The antibody Fv described here covered a lysine- and arginine-rich surface of an ArsC family reductase from Pseudomonadota, made up of several loops and the helices beside them. All structures and effects on binding come from computation, so they are plausible estimates rather than measurements.

Target sequence: MTVLLYGIPNCDTVKKARTWLDANGVAYTFHDFKKQGVDEAMLRGWLKHVPLATLLNRKGTTWRTLSDADKARAEQEAGAIALMQQSPSLIKRPVLAHDGKVMVGFSADQYAGQF

Starting heavy-chain and light-chain sequences: VH: EVQLVESGGGLVQPGGSLRLSCAASGFTLNQYEMNWVRQAPGKGLEWVGEILNFDVDFTTHYAESVKGRFTISRDDSKNSLYLQMNSLKTEDTAVYYCARLGYDLQFEADPNYLEQPWGQGTTVTVSS VL: DIVMTQTPLSLSVTPGQPASISCKSSQSLVDDEGDDELNWVLQKPGQSPQRLIYEASNRDSGVPDRFSGSGSGTDFTLKISRVEAEDVGVYYCMQDLKPPTFGQGTKLEIK

Computed backbone of the complex, before any changes:
């Protein structure tokens, strides 16, 4: 029904996802993390469908630049949510939400299986 | 196809300056951590420095041996990375490579994101 | 800086025989996801470096299965089950948990 894609528009992975959706005739609404923000309700909504480890980027550049204290806070879901709101780059992107399902990241094969 | 091509190497006197370029194709440069690595004649690989991605405002880090003398920069309109080398010393003589290292591959099921491209290298000779 | 120490620094191997290269790091390379951020990189004569193994044990696409990586934490090993002529070059271990650092390299030659 409604297809929502979340991320940062100039990211290669997000561009690939948008290109795939366009090429396959899937209408979607894009949510730009940087311009439109990320609120707690959004994050908690996704976490009902995917584990924190799937959503929180603990390998990327932003994570590796965090202090040990901030990294320790992210061991708890509430702390991780706060960090992802402060630094949306900690959210693995894109997030695809449609038809009561949530998928993190992009794979052409996985997207083809959804539509 | 993901590619990196270095240029700008040459012969320079000690104390001189040189600017290396690295042109990227097949990916958007500013989204990845980019690195310069050098190899002196007959020696092993030595990391020179990195420029991080747009998520952390392109923070740079350098090896102690070059800190204060070398500067990494980028030009997004040309999808290119640069290494400005000042106050060159004879021990800076090396082949210089640009490389995409340290990217987090867990977000990408596309095999192209598992790639670790290295350029062909450009030779810098610092000699009086 | 994380210091990477390779042994041996040179190997001379009869074709068809196995080879083994050790890499030790001055501190644990385990990241916050539990993965070892240790890579094996090969530089063939006259060529640019190319990665063979990432996260200690995963072969890159196109790397023959005679290459295998193992180990964790601070101790890592690259094995070649049967050395072929095309395997000559210098092998480096490299960590990318922090700003990258390389081992000294191990030169593999055919006897």

Residues are numbered sequentially along each chain, without an antibody numbering scheme. Each design was made from the running best and compared with it.

## Design 1: heavy-chain F27T

Heavy-chain F27T was disfavored by the calculation. In CDR-H1, the phenylalanine had only grazed target D12, whereas threonine formed a hydrogen bond to it. However, neighboring heavy-chain T28 gave up its own bond to D12 and turned to target K15, so the new bond merely replaced an existing one.

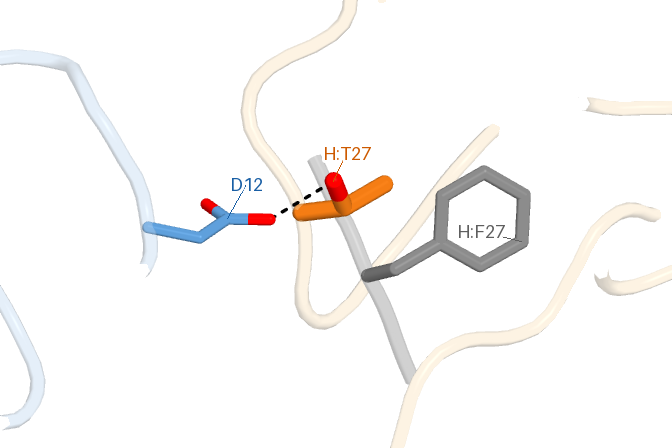
Heavy-chain F27T near target D12, with the old side chain in gray, the new one in orange and the target in blue. The close-ups each come from a single predicted structure, whose polar contacts are dashed; the text goes by what most predictions agree on, which may be fewer bonds.

## Design 2: heavy-chain N53L/E108L

Heavy-chain N53L/E108L gave a poorer predicted binder. Leucine at CDR-H2 position 53 still touched target T61 but could not reproduce asparagine's hydrogen bond. In CDR-H3, L108 reached target K92, where glutamate had made no steady contact. Heavy-chain D55 also lost its salt bridge to target R93. The polar losses may have outweighed the added packing, though neither substitution was tested alone.

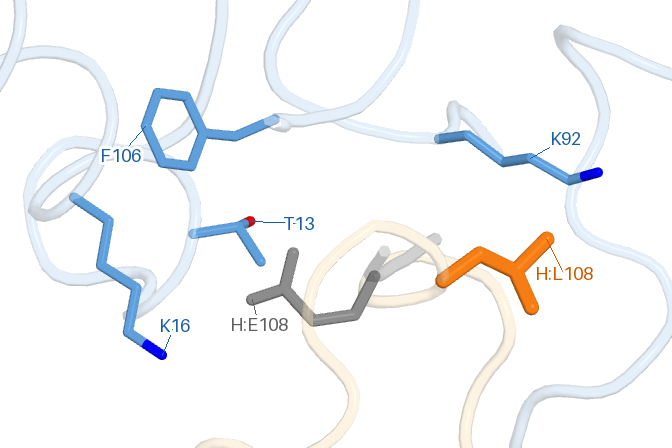
Heavy-chain E108L with target T13, K16, K92 and F106.

## Design 3: heavy-chain T28S

The calculation strongly favored heavy-chain T28S, which became the running best. Serine lacks threonine's methyl group but kept the hydrogen bond from CDR-H1 to target D12. Elsewhere, heavy-chain Y103 gained a hydrogen bond to target K59 and heavy-chain D104 one to the target T61 backbone, while heavy-chain D110 lost its salt bridge to target K16. The smaller residue may have let the loops settle differently, but the local contacts do not explain so large a gain.

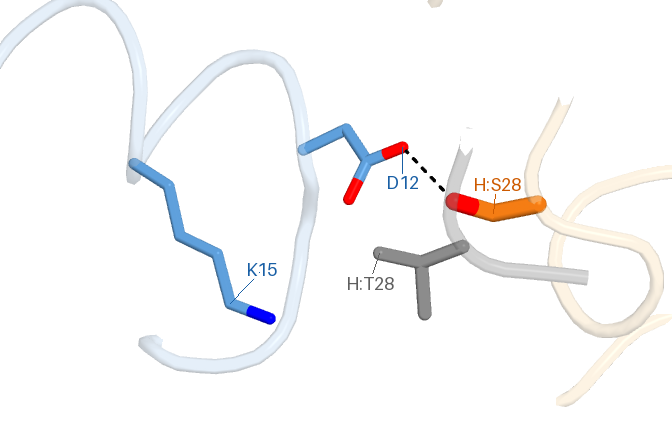
Heavy-chain T28S beside target D12 and K15.

## Design 4: heavy-chain E33W/light-chain E33Y

Heavy-chain E33W/light-chain E33Y was predicted to be neutral. The CDR-H1 tryptophan lay against target G60, T61 and R64 and retained a hydrogen bond to T61. The CDR-L1 tyrosine bonded to the backbone of target L56 and R58. The glutamates' salt bridges to target R64 and R58 disappeared, although heavy-chain E50 took over the pairing with R64. Gains and losses apparently balanced, and the pair was not kept.

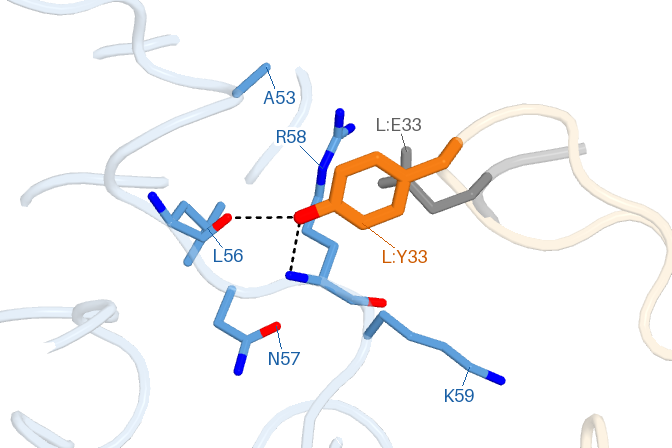
Light-chain E33Y with target L56, N57, R58 and K59.

## Design 5: heavy-chain A109G/light-chain E37D

Heavy-chain A109G/light-chain E37D left predicted binding about the same. The CDR-H3 alanine had only brushed target T13, K16 and F106, so glycine had little to lose. In CDR-L1, the shorter aspartate still formed the salt bridge to target K59, suggesting that either acid could serve there.

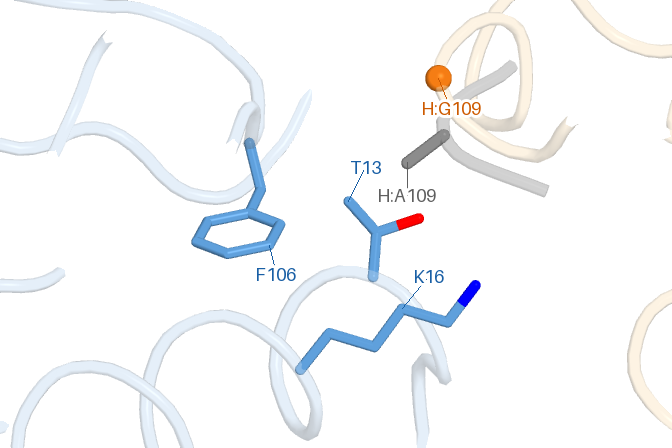
Heavy-chain A109G near target T13, K16 and F106.

## Design 6: heavy-chain D104K

Heavy-chain D104K was predicted to be highly deleterious. This CDR-H3 aspartate had rested against target G60 while hydrogen bonding to target N57 and the T61 backbone. Lysine replaced all of that with contact to target K59, and adjacent heavy-chain Y103 lost its bonds to target K59 and R64. A long, positive side chain probably suited neither the geometry nor the charge of this basic loop.

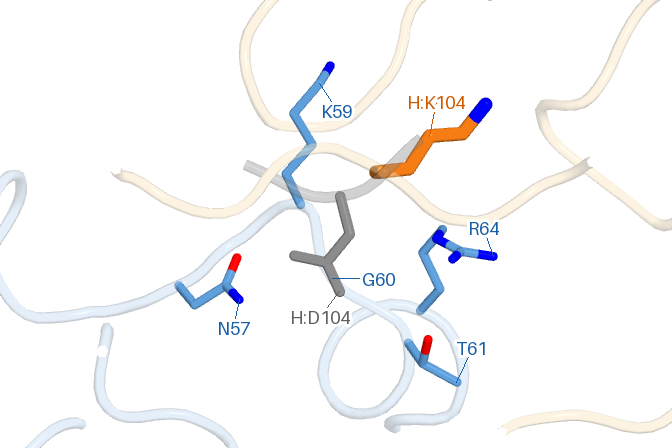
Heavy-chain D104K with target N57, K59, G60, T61 and R64.

## Design 7: heavy-chain D55G

Heavy-chain D55G produced a much poorer predicted binder. The CDR-H2 aspartate had leaned on target S89 and formed a salt bridge with target R93, while glycine, lacking a side chain, scarcely reached the surface. CDR-H3 also lost hydrogen bonds, including the backbone link between heavy-chain L105 and target K59. The aspartate may therefore have helped position more than its own loop.

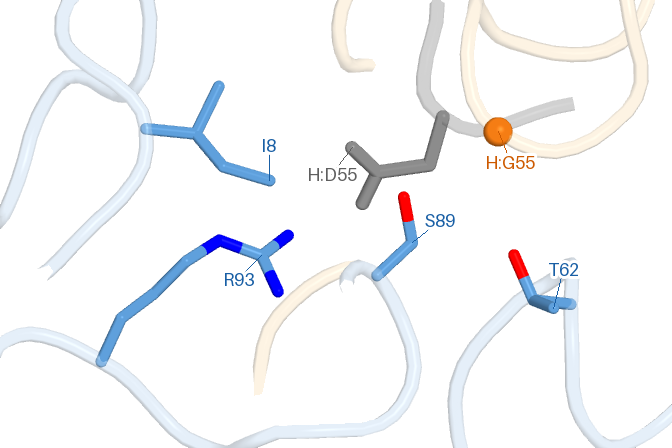
Heavy-chain D55G among target I8, T62, S89 and R93.

## Design 8: heavy-chain V56L

Heavy-chain V56L was strongly disfavored by the calculation. Both residues contacted target T61 and T62 from CDR-H2, but heavy-chain N53 lost its hydrogen bond to T61. That bond also vanished in neutral design 5, so the contacts do not explain the penalty. Valine's compact, beta-branched shape may simply have fitted better.

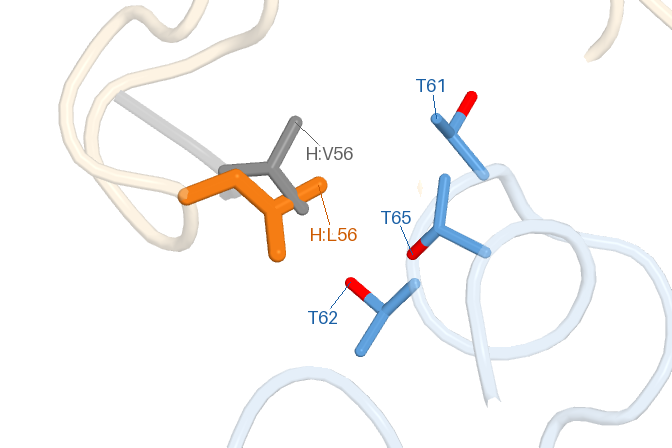
Heavy-chain V56L beside target T61, T62 and T65.

## Design 9: heavy-chain D104L

With heavy-chain D104L, the antibody was a far poorer predicted binder. Leucine resembles aspartate in shape, but its side chain could not hydrogen bond to target N57 or the T61 backbone, and it only skimmed target K59. Heavy-chain Y103 again lost its bonds. Together with D104K, this suggested that avoiding positive charge was not enough, and that the position needed a short, polar acceptor.

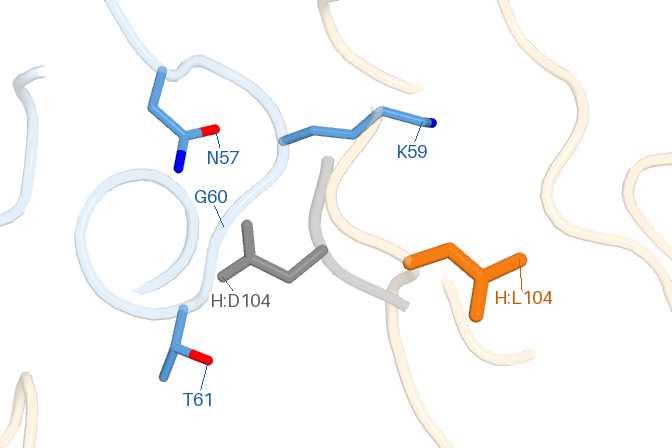
Heavy-chain D104L with target N57, K59, G60 and T61.

## Design 10: heavy-chain Y103E/light-chain D32W

The calculation was indifferent to heavy-chain Y103E/light-chain D32W. The CDR-H3 glutamate lost tyrosine's hydrogen bond to target K59 but preserved the backbone-mediated bond to target R64. In CDR-L1, tryptophan exchanged a hydrogen bond to target W63 and a salt bridge to target K71 for broad contact with target R58, W63, K71, A72 and E75. Covering more surface brought no net predicted gain in this pair.

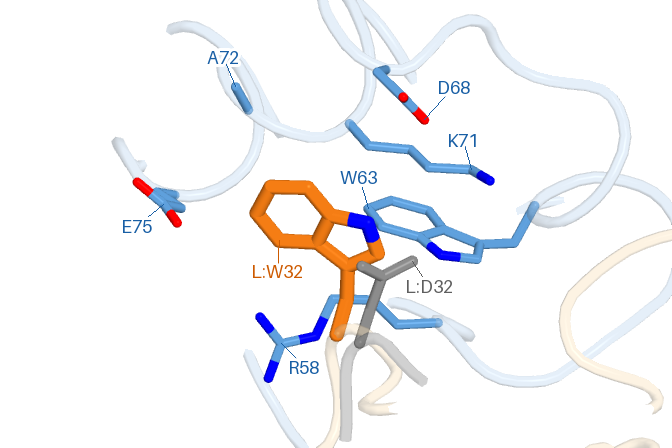
Light-chain D32W with target R58, W63, K71, A72 and E75.

## Design 11: heavy-chain S28T/L105D

Heavy-chain S28T/L105D was predicted to be deleterious. The CDR-H3 leucine had lain against target K59, with their backbones hydrogen bonded. Aspartate sat differently, making polar contacts with target N57, T61, T62 and R93 instead. Threonine still bonded to target D12, but it reversed the strongly favored substitution of design 3, so the decline could not be assigned to L105D alone.

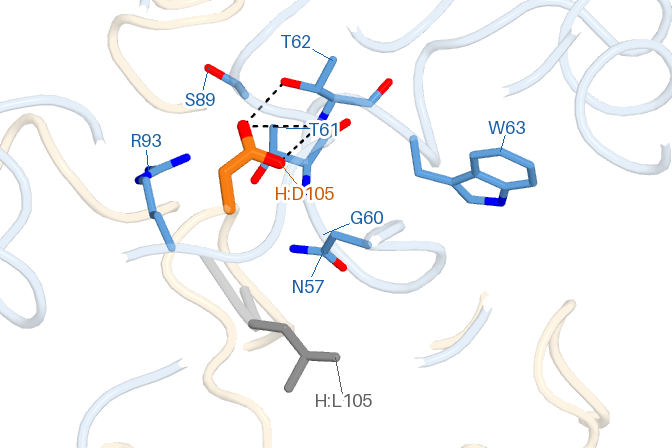
Heavy-chain L105D near target N57, T61, T62, S89 and R93, with the old binder laid onto the new pose.

## Design 12: light-chain E33D

Light-chain E33D was neither favored nor disfavored by the calculation. The shorter CDR-L1 acid no longer nestled against target R58, yet it maintained the salt bridge to that residue and the contact with target K59. As design 4 had also suggested, this position appeared tolerant of change.

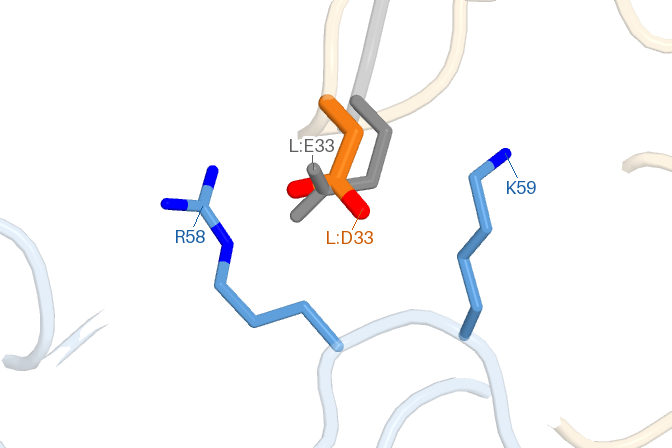
Light-chain E33D beside target R58 and K59.

## Design 13: light-chain E37Q

Light-chain E37Q made a much poorer predicted binder. Glutamine is about the size of glutamate but uncharged, and the salt bridge to target K59 dwindled to a glancing contact. The backbone bond between that lysine and heavy-chain L105 went too. Since aspartate had been tolerated in design 5, charge seemed to matter more than length, perhaps because it held the lysine in place for CDR-H3.

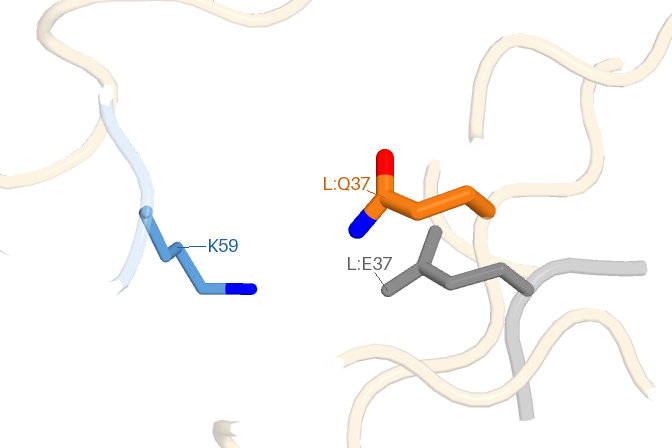
Light-chain E37Q next to target K59.

## Design 14: heavy-chain G102R/L105I

Heavy-chain G102R/L105I was predicted to be beneficial, and both CDR-H3 substitutions joined T28S in the running best. Isoleucine preserved leucine's packing and backbone bond with target K59 while also reaching target K92. Arginine lay against target R64, where glycine had made no steady contact, although this brought like charges together. Added packing plausibly outweighed the repulsion, but the substitutions' contributions could not be separated.

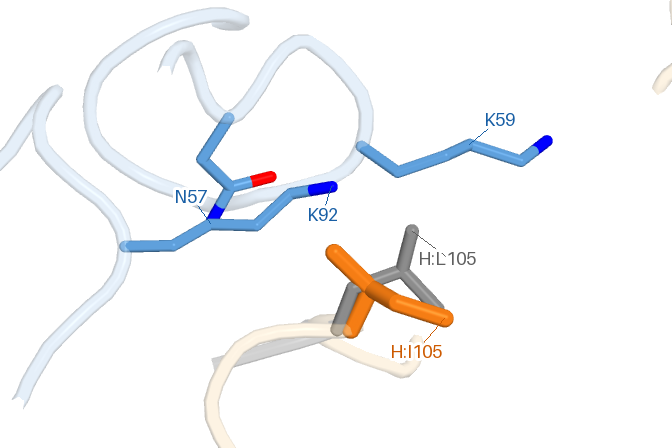
Heavy-chain L105I with target N57, K59 and K92.

## Design 15: heavy-chain I105D

The calculation heavily disfavored heavy-chain I105D. Aspartate retained the backbone bond and contact with target K59 and even formed a salt bridge to target K92, so the contacts alone do not account for the result. One possibility is that stripping water from the carboxylate cost more than the bridge returned. An aliphatic residue can meet the hydrocarbon stems of lysines without that cost.

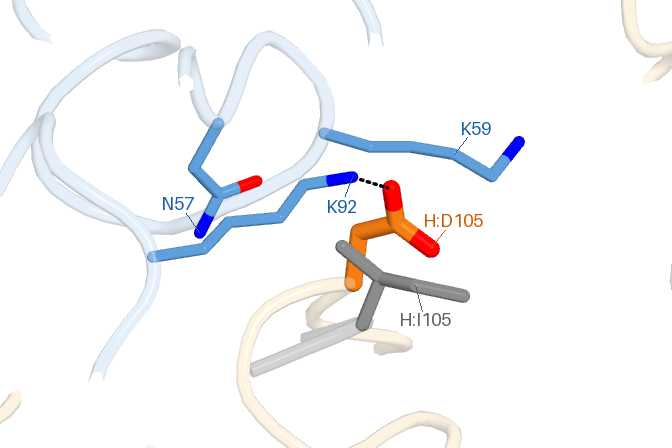
Heavy-chain I105D with target N57, K59 and K92.

## Design 16: heavy-chain F54E/light-chain D32Y

Heavy-chain F54E/light-chain D32Y yielded a poorer predicted binder. The CDR-H2 phenylalanine had covered target I8, N10 and C11, whereas glutamate made only faint contact with N10. The CDR-L1 tyrosine traded aspartate's polar bonds to target W63 and K71 for wider packing. Tryptophan had made a similar trade in neutral design 10, which points toward F54E as the cause without isolating it.

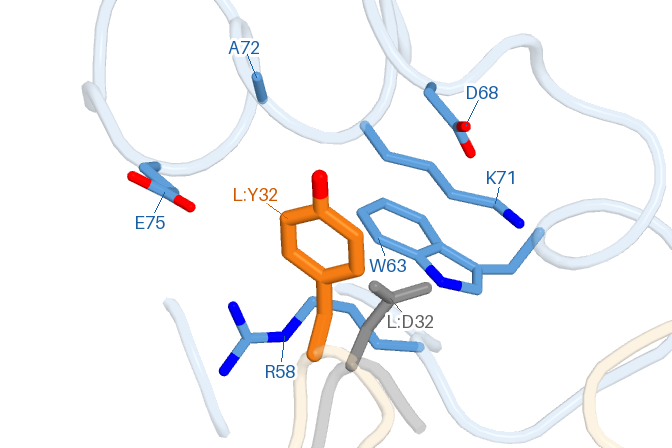
Light-chain D32Y with target R58, W63, K71, A72 and E75.

## The overall best and the target's preferences

The overall best was design 14, carrying heavy-chain T28S/G102R/L105I and an unchanged light chain. It was a far better predicted binder than the starting antibody, with a confidently modelled interface.

Final sequences: VH: EVQLVESGGGLVQPGGSLRLSCAASGFSLNQYEMNWVRQAPGKGLEWVGEILNFDVDFTTHYAESVKGRFTISRDDSKNSLYLQMNSLKTEDTAVYYCARLRYDIQFEADPNYLEQPWGQGTTVTVSS VL: DIVMTQTPLSLSVTPGQPASISCKSSQSLVDDEGDDELNWVLQKPGQSPQRLIYEASNRDSGVPDRFSGSGSGTDFTLKISRVEAEDVGVYYCMQDLKPPTFGQGTKLEIK

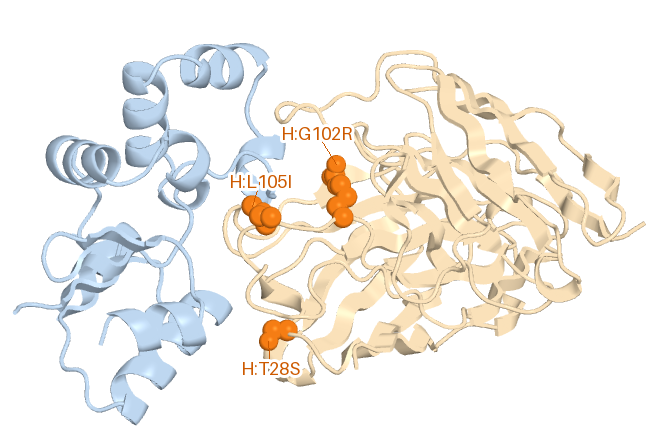
The final complex, with the target in pale blue, the binder in pale orange and the side chains that differ from the start as orange spheres.

The predictions favored acids at specific sites on this basic surface. Light-chain D31, D35, E37 and E55 surrounded target K59, and position 37 appeared to need its negative charge. Heavy-chain D55 paired with target R93, and heavy-chain D104 supplied a short hydrogen bond acceptor for target N57 and the T61 backbone.

Around those anchors, the favored heavy chain had serine at 28 facing target D12, compact valine at 56 against target T62, and probably an aromatic ring at 54. It also had an aliphatic residue at 105 between target K59 and K92, best as isoleucine accompanied by heavy-chain R102. Light-chain positions 32 and 33 seemed more permissive.

The predictions argued against removing the anchoring acids, enlarging heavy-chain V56 to leucine, or placing an acid at heavy-chain 105 merely because lysines lay nearby.